The target is bacteriophage lambda head decoration protein D, from Comamonadaceae, possibly a single domain of it.

Target sequence: MSTWRIGPEVAFAQLEATIARADAGSGRARVRLHTTARPTTIAGAAGGTPQAEIVLAKPCASIVNGALVWHAEDAGGALVMVAGVPRWGVWIGASGIVVSEGSVTDADHVGDFRVVGGTTPEGDDSPLLLAGGLVVLAASALT

Starting nanobody (VHH), numbered sequentially along the chain: DVQLQASGGGSVQAGGSLRLSCVASQNISDFSFMGWYRQVPGSQRERVALIAGRNIYYAGSVEGRFTISRDNAKNSIYLQMNNLKPEDSAVYYCRAELSRPYWGQGTQVTVSS

The two are predicted to dock like this:
Amino acid sequence: MSTWRIGPEVAFAQLEATIARADAGSGRARVRLHTTARPTTIAGAAGGTPQAEIVLAKPCASIVNGALVWHAEDAGGALVMVAGVPRWGVWIGASGIVVSEGSVTDADHVGDFRVVGGTTPEGDDSPLLLAGGLVVLAASALT
Amino acid sequence: DVQLQASGGGSVQAGGSLRLSCVASQNISDFSFMGWYRQVPGSQRERVALIAGRNIYYAGSVEGRFTISRDNAKNSIYLQMNNLKPEDSAVYYCRAELSRPYWGQGTQVTVSS
Repeated sequence: MSTWRIGPEVAFAQLEATIARADAGSGRARVRLHTTARPTTIAGAAGGTPQAEIVLAKPCASIVNGALVWHAEDAGGALVMVAGVPRWGVWIGASGIVVSEGSVTDADHVGDFRVVGGTTPEGDDSPLLLAGGLVVLAASALT
Repeated sequence: DVQLQASGGGSVQAGGSLRLSCVASQNISDFSFMGWYRQVPGSQRERVALIAGRNIYYAGSVEGRFTISRDNAKNSIYLQMNNLKPEDSAVYYCRAELSRPYWGQGTQVTVSS
């Protein structure tokens, strides 16, 4: 983690550029959730079968009070394809680039991706999602 | 920015019912989820019920007795609480999630045996 602090106008510009790069291309950006072990490289974050794929609109997110508020293409929720507790997520841009990867928690905890879609087991910070259920993505603080 | 006004609390006998209301200052379709939490003095707030997208989630202790609902035209959510028990006594808070959690003031529910 960098020890630099950046001013709020620069932080905003960096988030604007991130969103623009994520939306660049003919496809749609998305957030994928995974139940497997977190990858050791950012390049590896694009692989594997996701637990769920939250397809995003364009713009894929807005900046509100310094946070990313995601714009899911279907506000009703994304289909959970694999049962389990998500351990990590990855933001994939419209062109297929990896934008970022991070931890997952329910919305009552401070994960990089915060999700609502199930009940968090005792001793865990992330919810058990059931196959055939729906998952919704809450705002993220990307710094 | 976002304001939430909770109401409908009060005192009832065990087995009774109450209906809580929460009105938001903006279109509730803007929020990723809304819901109800409760807190007794000295404890952390605990989740009671959430509406997220097309799904509704309940704490196990209230499932079957409480019903959360949403009225987009009135920018409101509700909590219908039936078959109330003394352990349901708490301050109930509504929550809306946008860039961060927003909380209402809370409304006291007291259930006497």

All structures and binding effects here are model predictions, and experiments might show otherwise.

## Round 1: S99A

The CDR3 substitution S99A scores below the starting design, which remains the incumbent. Serine rests against target V64 and hydrogen-bonds to target N65, whereas alanine keeps only the V64 contact. Elsewhere, binder R47 gains a salt bridge to target D106, and binder Y57 loses contact with target G118. Removal of the hydroxyl that bonds to N65 is a plausible cause of the decline.

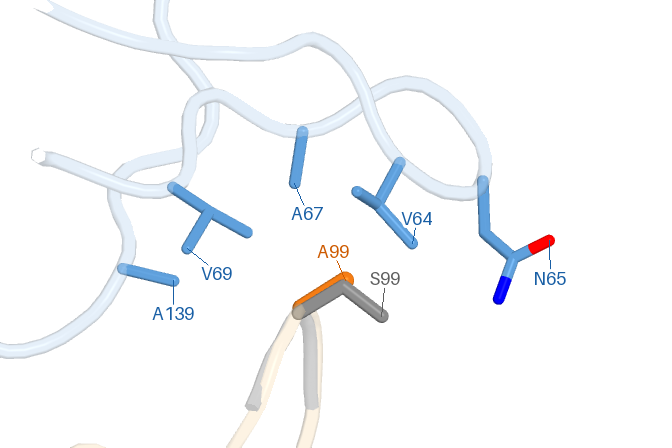
S99A is shown with the old side chain in gray, the new one in orange, and target V64, N65, A67, V69 and A139 in blue. Dashes in these pictures mark polar contacts in a single prediction; the discussion ignores those that don't recur across predictions.

## Round 2: A52L

A52L, in CDR2, is predicted to weaken binding greatly. The alanine methyl group sits against V116 and V136, both in strands of the target. With leucine, the nanobody cannot be placed reliably, which suggests that this hydrophobic spot has no room for a larger side chain.

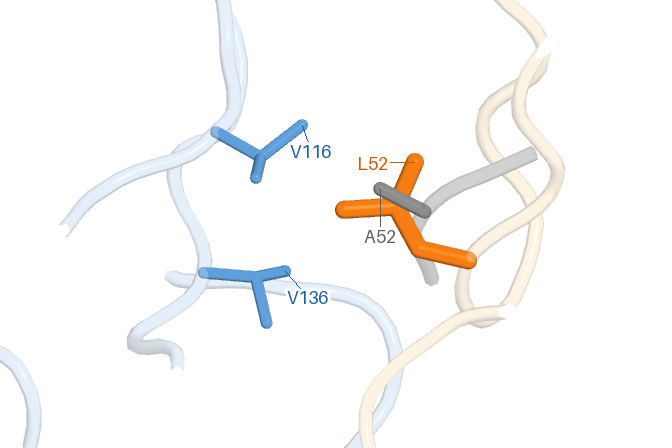
A52L is shown beside target V116 and V136.

## Round 3: F33I

For F33I, in CDR1, the predicted effect is negative. Phenylalanine covers target A107 and V116, while isoleucine keeps V116 and trades A107 for V136 and A138. Binder E97 also reaches target A138, and binder Y57 loses target G118. The new contacts do not compensate, perhaps because a flat ring fits this surface better than a branched chain.

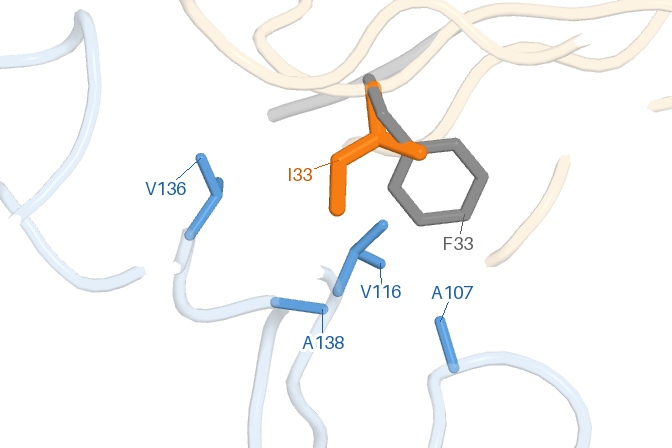
F33I is shown with target A107, V116, V136 and A138.

## Round 4: L98M

L98M, in CDR3, scores below the incumbent. Both side chains only graze target V69 and A139, so the local contacts do not explain the result. Farther away, the salt bridge from binder R47 to target D106 appears, and binder Y102 loses its hydrogen bond to target N65.

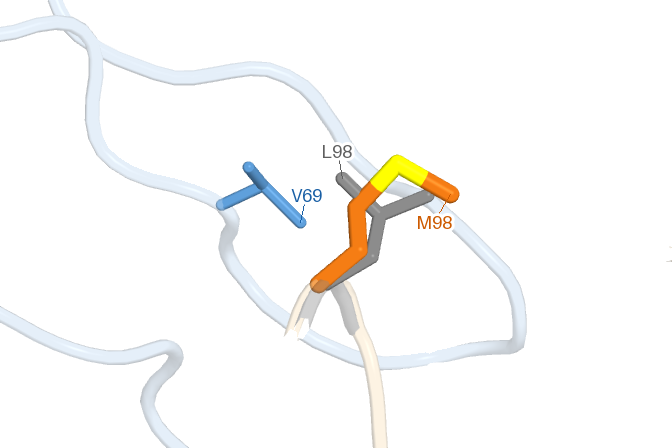
L98M is shown next to target V69.

## Round 5: Y102E

Y102E, in CDR3, is predicted to strengthen binding, and the variant becomes the incumbent. Tyrosine hydrogen-bonds to target N65, but glutamate makes no lasting contact with the target. Binder R47 gains the salt bridge to target D106. That bridge also forms in the lower-scoring variants of rounds 1 and 4, so the contacts alone do not account for the gain.

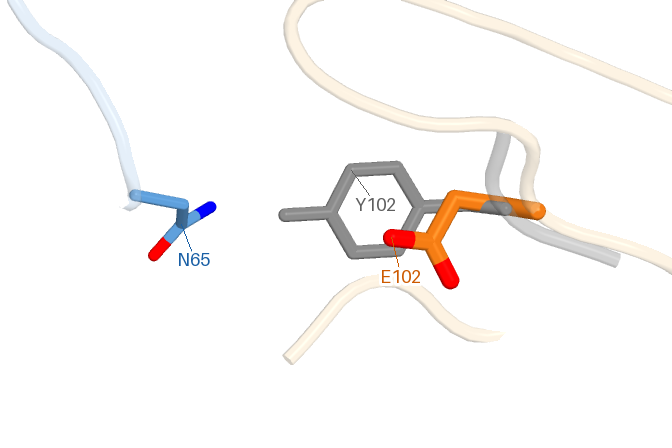
Y102E is shown next to target N65.

## Round 6: A52G

The predicted effect of A52G, in CDR2, is strongly negative. Glycine removes the methyl group that meets target V116 and V136, and no dependable binding arrangement emerges. Together with A52L, this points to a narrow size requirement: leucine probably crowds the site, while glycine leaves it empty and may loosen the loop.

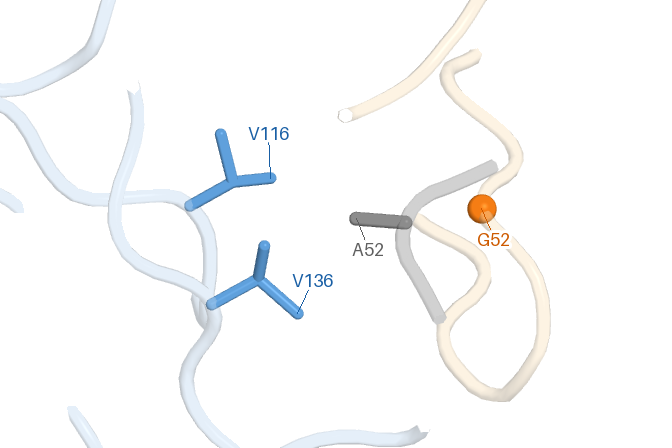
The A52G variant is laid onto the earlier design's pose, with target V116 and V136.

## Round 7: S99Y

With S99Y in CDR3, the design scores below the incumbent. Tyrosine retains the contact with target V64 and a hydrogen bond to target N65, and adds packing against N65 and A67. However, neighboring binder L98 loses its contact with target V69. The ring may gain its contacts at the cost of shifting the loop.

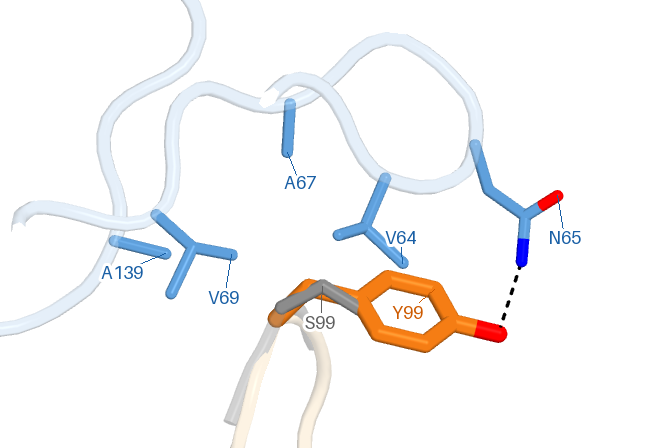
S99Y is shown among target V64, N65, A67, V69 and A139.

## Round 8: R54N

R54N, in CDR2, scores about level with the incumbent and is not retained. Arginine forms a salt bridge with target D74, lies against target G76 and L134, and makes a backbone-to-backbone hydrogen bond with G76. Asparagine preserves only the backbone bond, so the arginine side chain appears to add little net benefit.

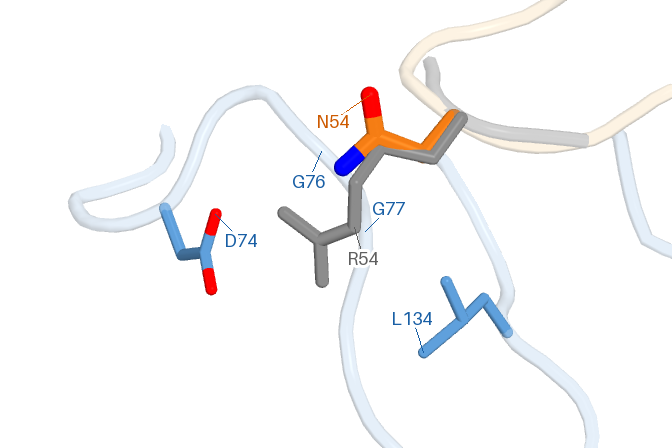
R54N is shown with target D74, G76, G77 and L134.

## Round 9: R100S

R100S, in CDR3, is predicted to weaken binding. Arginine only brushes target N65, and serine has no persistent contact with the target. So marginal a contact offers no clear explanation, although a change in charge or loop shape could contribute.

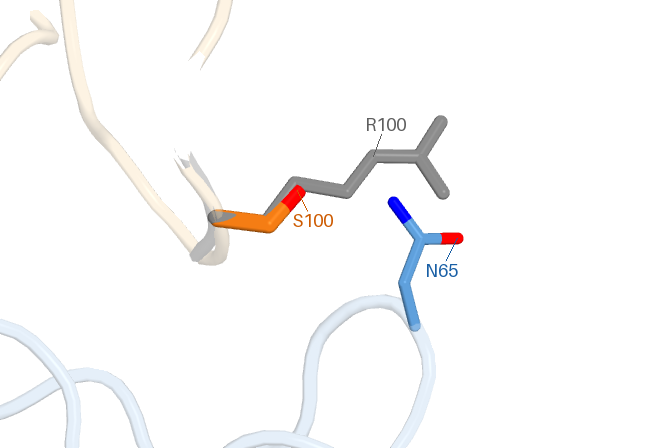
R100S is shown beside target N65.

## Round 10: R54D

The predicted effect of R54D is roughly neutral, and the incumbent keeps R54. Like asparagine, aspartate holds the backbone hydrogen bond to target G76 but gives up the packing and the salt bridge to target D74. Tolerance of even a charge reversal suggests that this CDR2 position contributes mainly through its backbone.

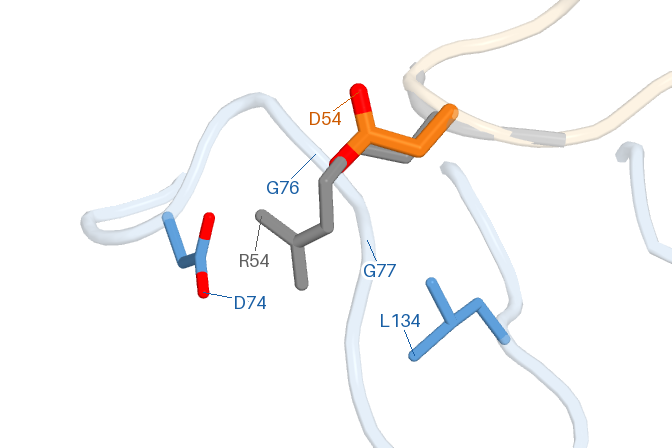
R54D is shown with target D74, G76, G77 and L134.

## Round 11: Y57F

Y57F, in CDR2, leaves predicted binding essentially unchanged and is not carried forward. Both rings lie along target V116, G117 and G118. Phenylalanine lacks the hydroxyl that bonds to the backbone of target L134, and binder N55 now bonds to that backbone instead. The hydroxyl seems dispensable, possibly because N55 compensates.

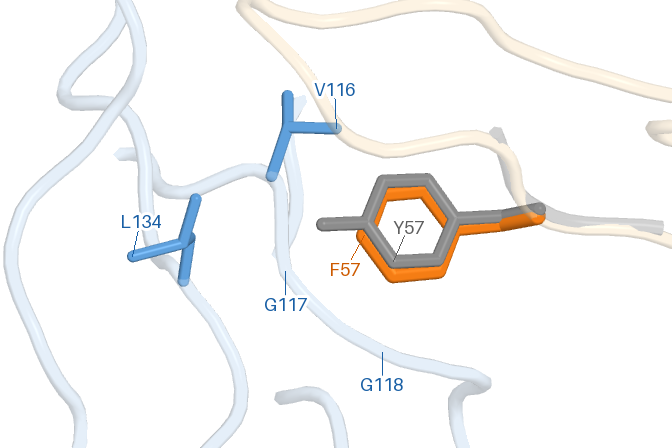
Y57F is shown with target V116, G117, G118 and L134.

## Round 12: L50F

L50F, in CDR2, scores far below the incumbent. Leucine makes only glancing contact with target V116, yet phenylalanine leaves the complex without a well-defined geometry. The larger, rigid ring may crowd the interface or disturb the nanobody's own packing. A light contact therefore need not imply spare room.

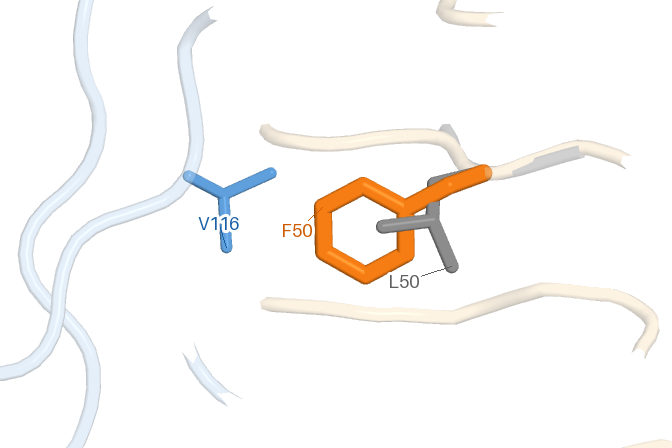
The L50F variant is superimposed on the earlier design's pose, beside target V116.

## Round 13: Y57I

Y57I has a positive predicted effect and joins Y102E in the incumbent. Isoleucine stays against target G117 and G118 but loses the contact with V116 and the hydrogen bond to the L134 backbone, which binder N55 again takes up. Because that exchange also occurs with the neutral Y57F, the gain more likely reflects the fit of a compact aliphatic side chain against the target's glycine-containing loop.

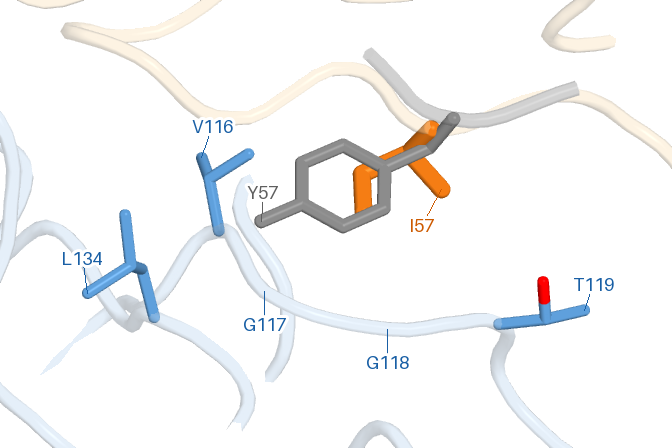
Y57I is shown with target V116, G117, G118, T119 and L134.

## Round 14: S99L

S99L, in CDR3, is predicted to weaken binding sharply. Serine contacts target V64 and bonds to target N65, whereas the leucine variant has no trustworthy placement. Alanine lacks the hydroxyl, tyrosine adds bulk, and leucine has both drawbacks, so the position appears to need a side chain that is both small and polar.

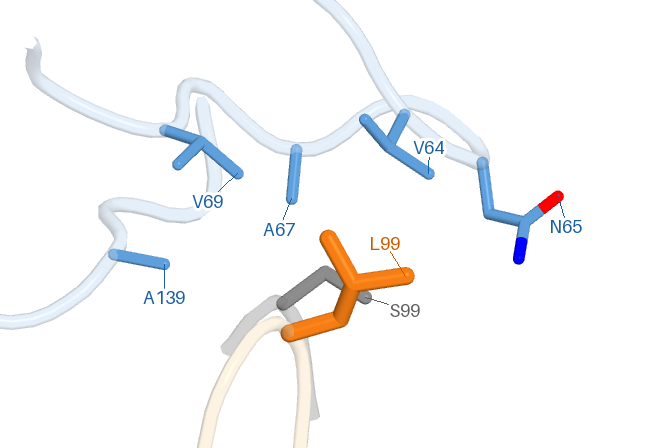
S99L is shown among target V64, N65, A67, V69 and A139.

## Round 15: R95S

With R95S in CDR3, the design scores far below the incumbent. Arginine forms a salt bridge with target D108 and a hydrogen bond to the backbone of target A107, despite lying near the like-charged target R114. Serine maintains no contact and is probably too short to reach. Unlike those of binder R54, this arginine's side-chain interactions appear central to the interface.

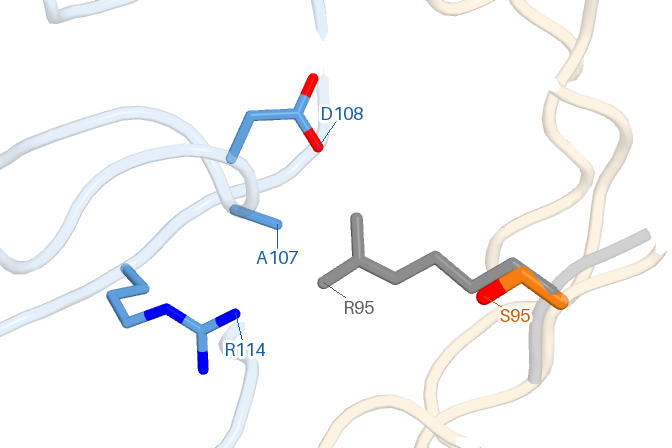
R95S is shown with target A107, D108 and R114.

## Round 16: A52G

A52G, now made in the Y102E+Y57I background, again has a strongly negative predicted effect. Where alanine nestles against target V116 and V136, glycine only skims V136. Recurrence in a different background supports the inference that the methyl group fills an important space.

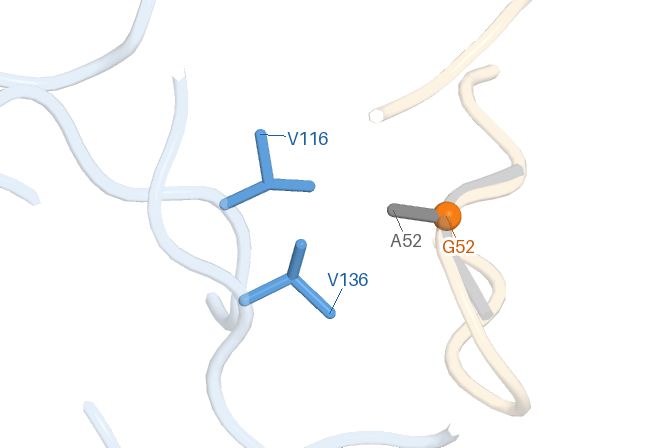
A52G is shown beside target V116 and V136.

## Round 17: N55I

N55I, in CDR2, scores above the incumbent and is retained. Asparagine touches target L134 and hydrogen-bonds to its backbone. Isoleucine gives up that bond but spreads across target G117, L134, V135 and V136. Covering this hydrophobic strand plausibly outweighs a polar interaction that must compete with water.

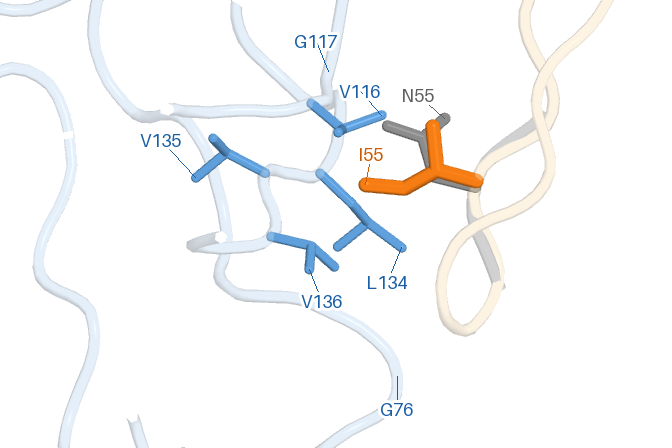
N55I is shown with target G76, V116, G117, L134, V135 and V136.

## Final design

The best design, Y102E+Y57I+N55I, scores far above the starting nanobody, and its interface is predicted with confidence. In this complex, binder I57 touches target V116 as well as G117 and G118, and binder R47 forms salt bridges with target D106 and D108.

Final sequence: DVQLQASGGGSVQAGGSLRLSCVASQNISDFSFMGWYRQVPGSQRERVALIAGRIIIYAGSVEGRFTISRDNAKNSIYLQMNNLKPEDSAVYYCRAELSRPEWGQGTQVTVSS

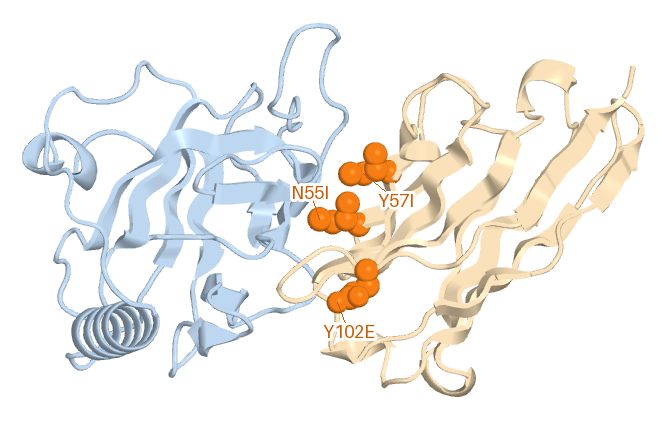
The whole final complex is shown with the target in pale blue, the binder in pale orange, and side chains that differ from the start as orange spheres.

## What the predictions favor

The predictions favor closely fitted nonpolar side chains over target V116 to G118 and L134 to V136. On the binder, these are isoleucine at positions 55 and 57, alanine at 52, phenylalanine rather than isoleucine at 33, and leucine rather than phenylalanine at 50.

At the target's charged patch, they favor binder R95 reaching target A107 and D108. Binder framework residues Y37 and R47 also engage D108, and binder E97 pairs with target R114, although no substitution tests these three. Near target V64, N65 and V69, the preferred binder residues are a small, hydrogen-bonding serine at 99 and leucine at 98. Binder R100 and E102 are favored for reasons the contacts do not reveal, while position 54 accepts arginine, asparagine or aspartate with its backbone bond to target G76 intact.

The binder changes most disfavored by the predictions are added bulk at 50 or 52, loss of the methyl group at 52, a larger nonpolar side chain at 99, and removal of the long, positively charged side chain at 95.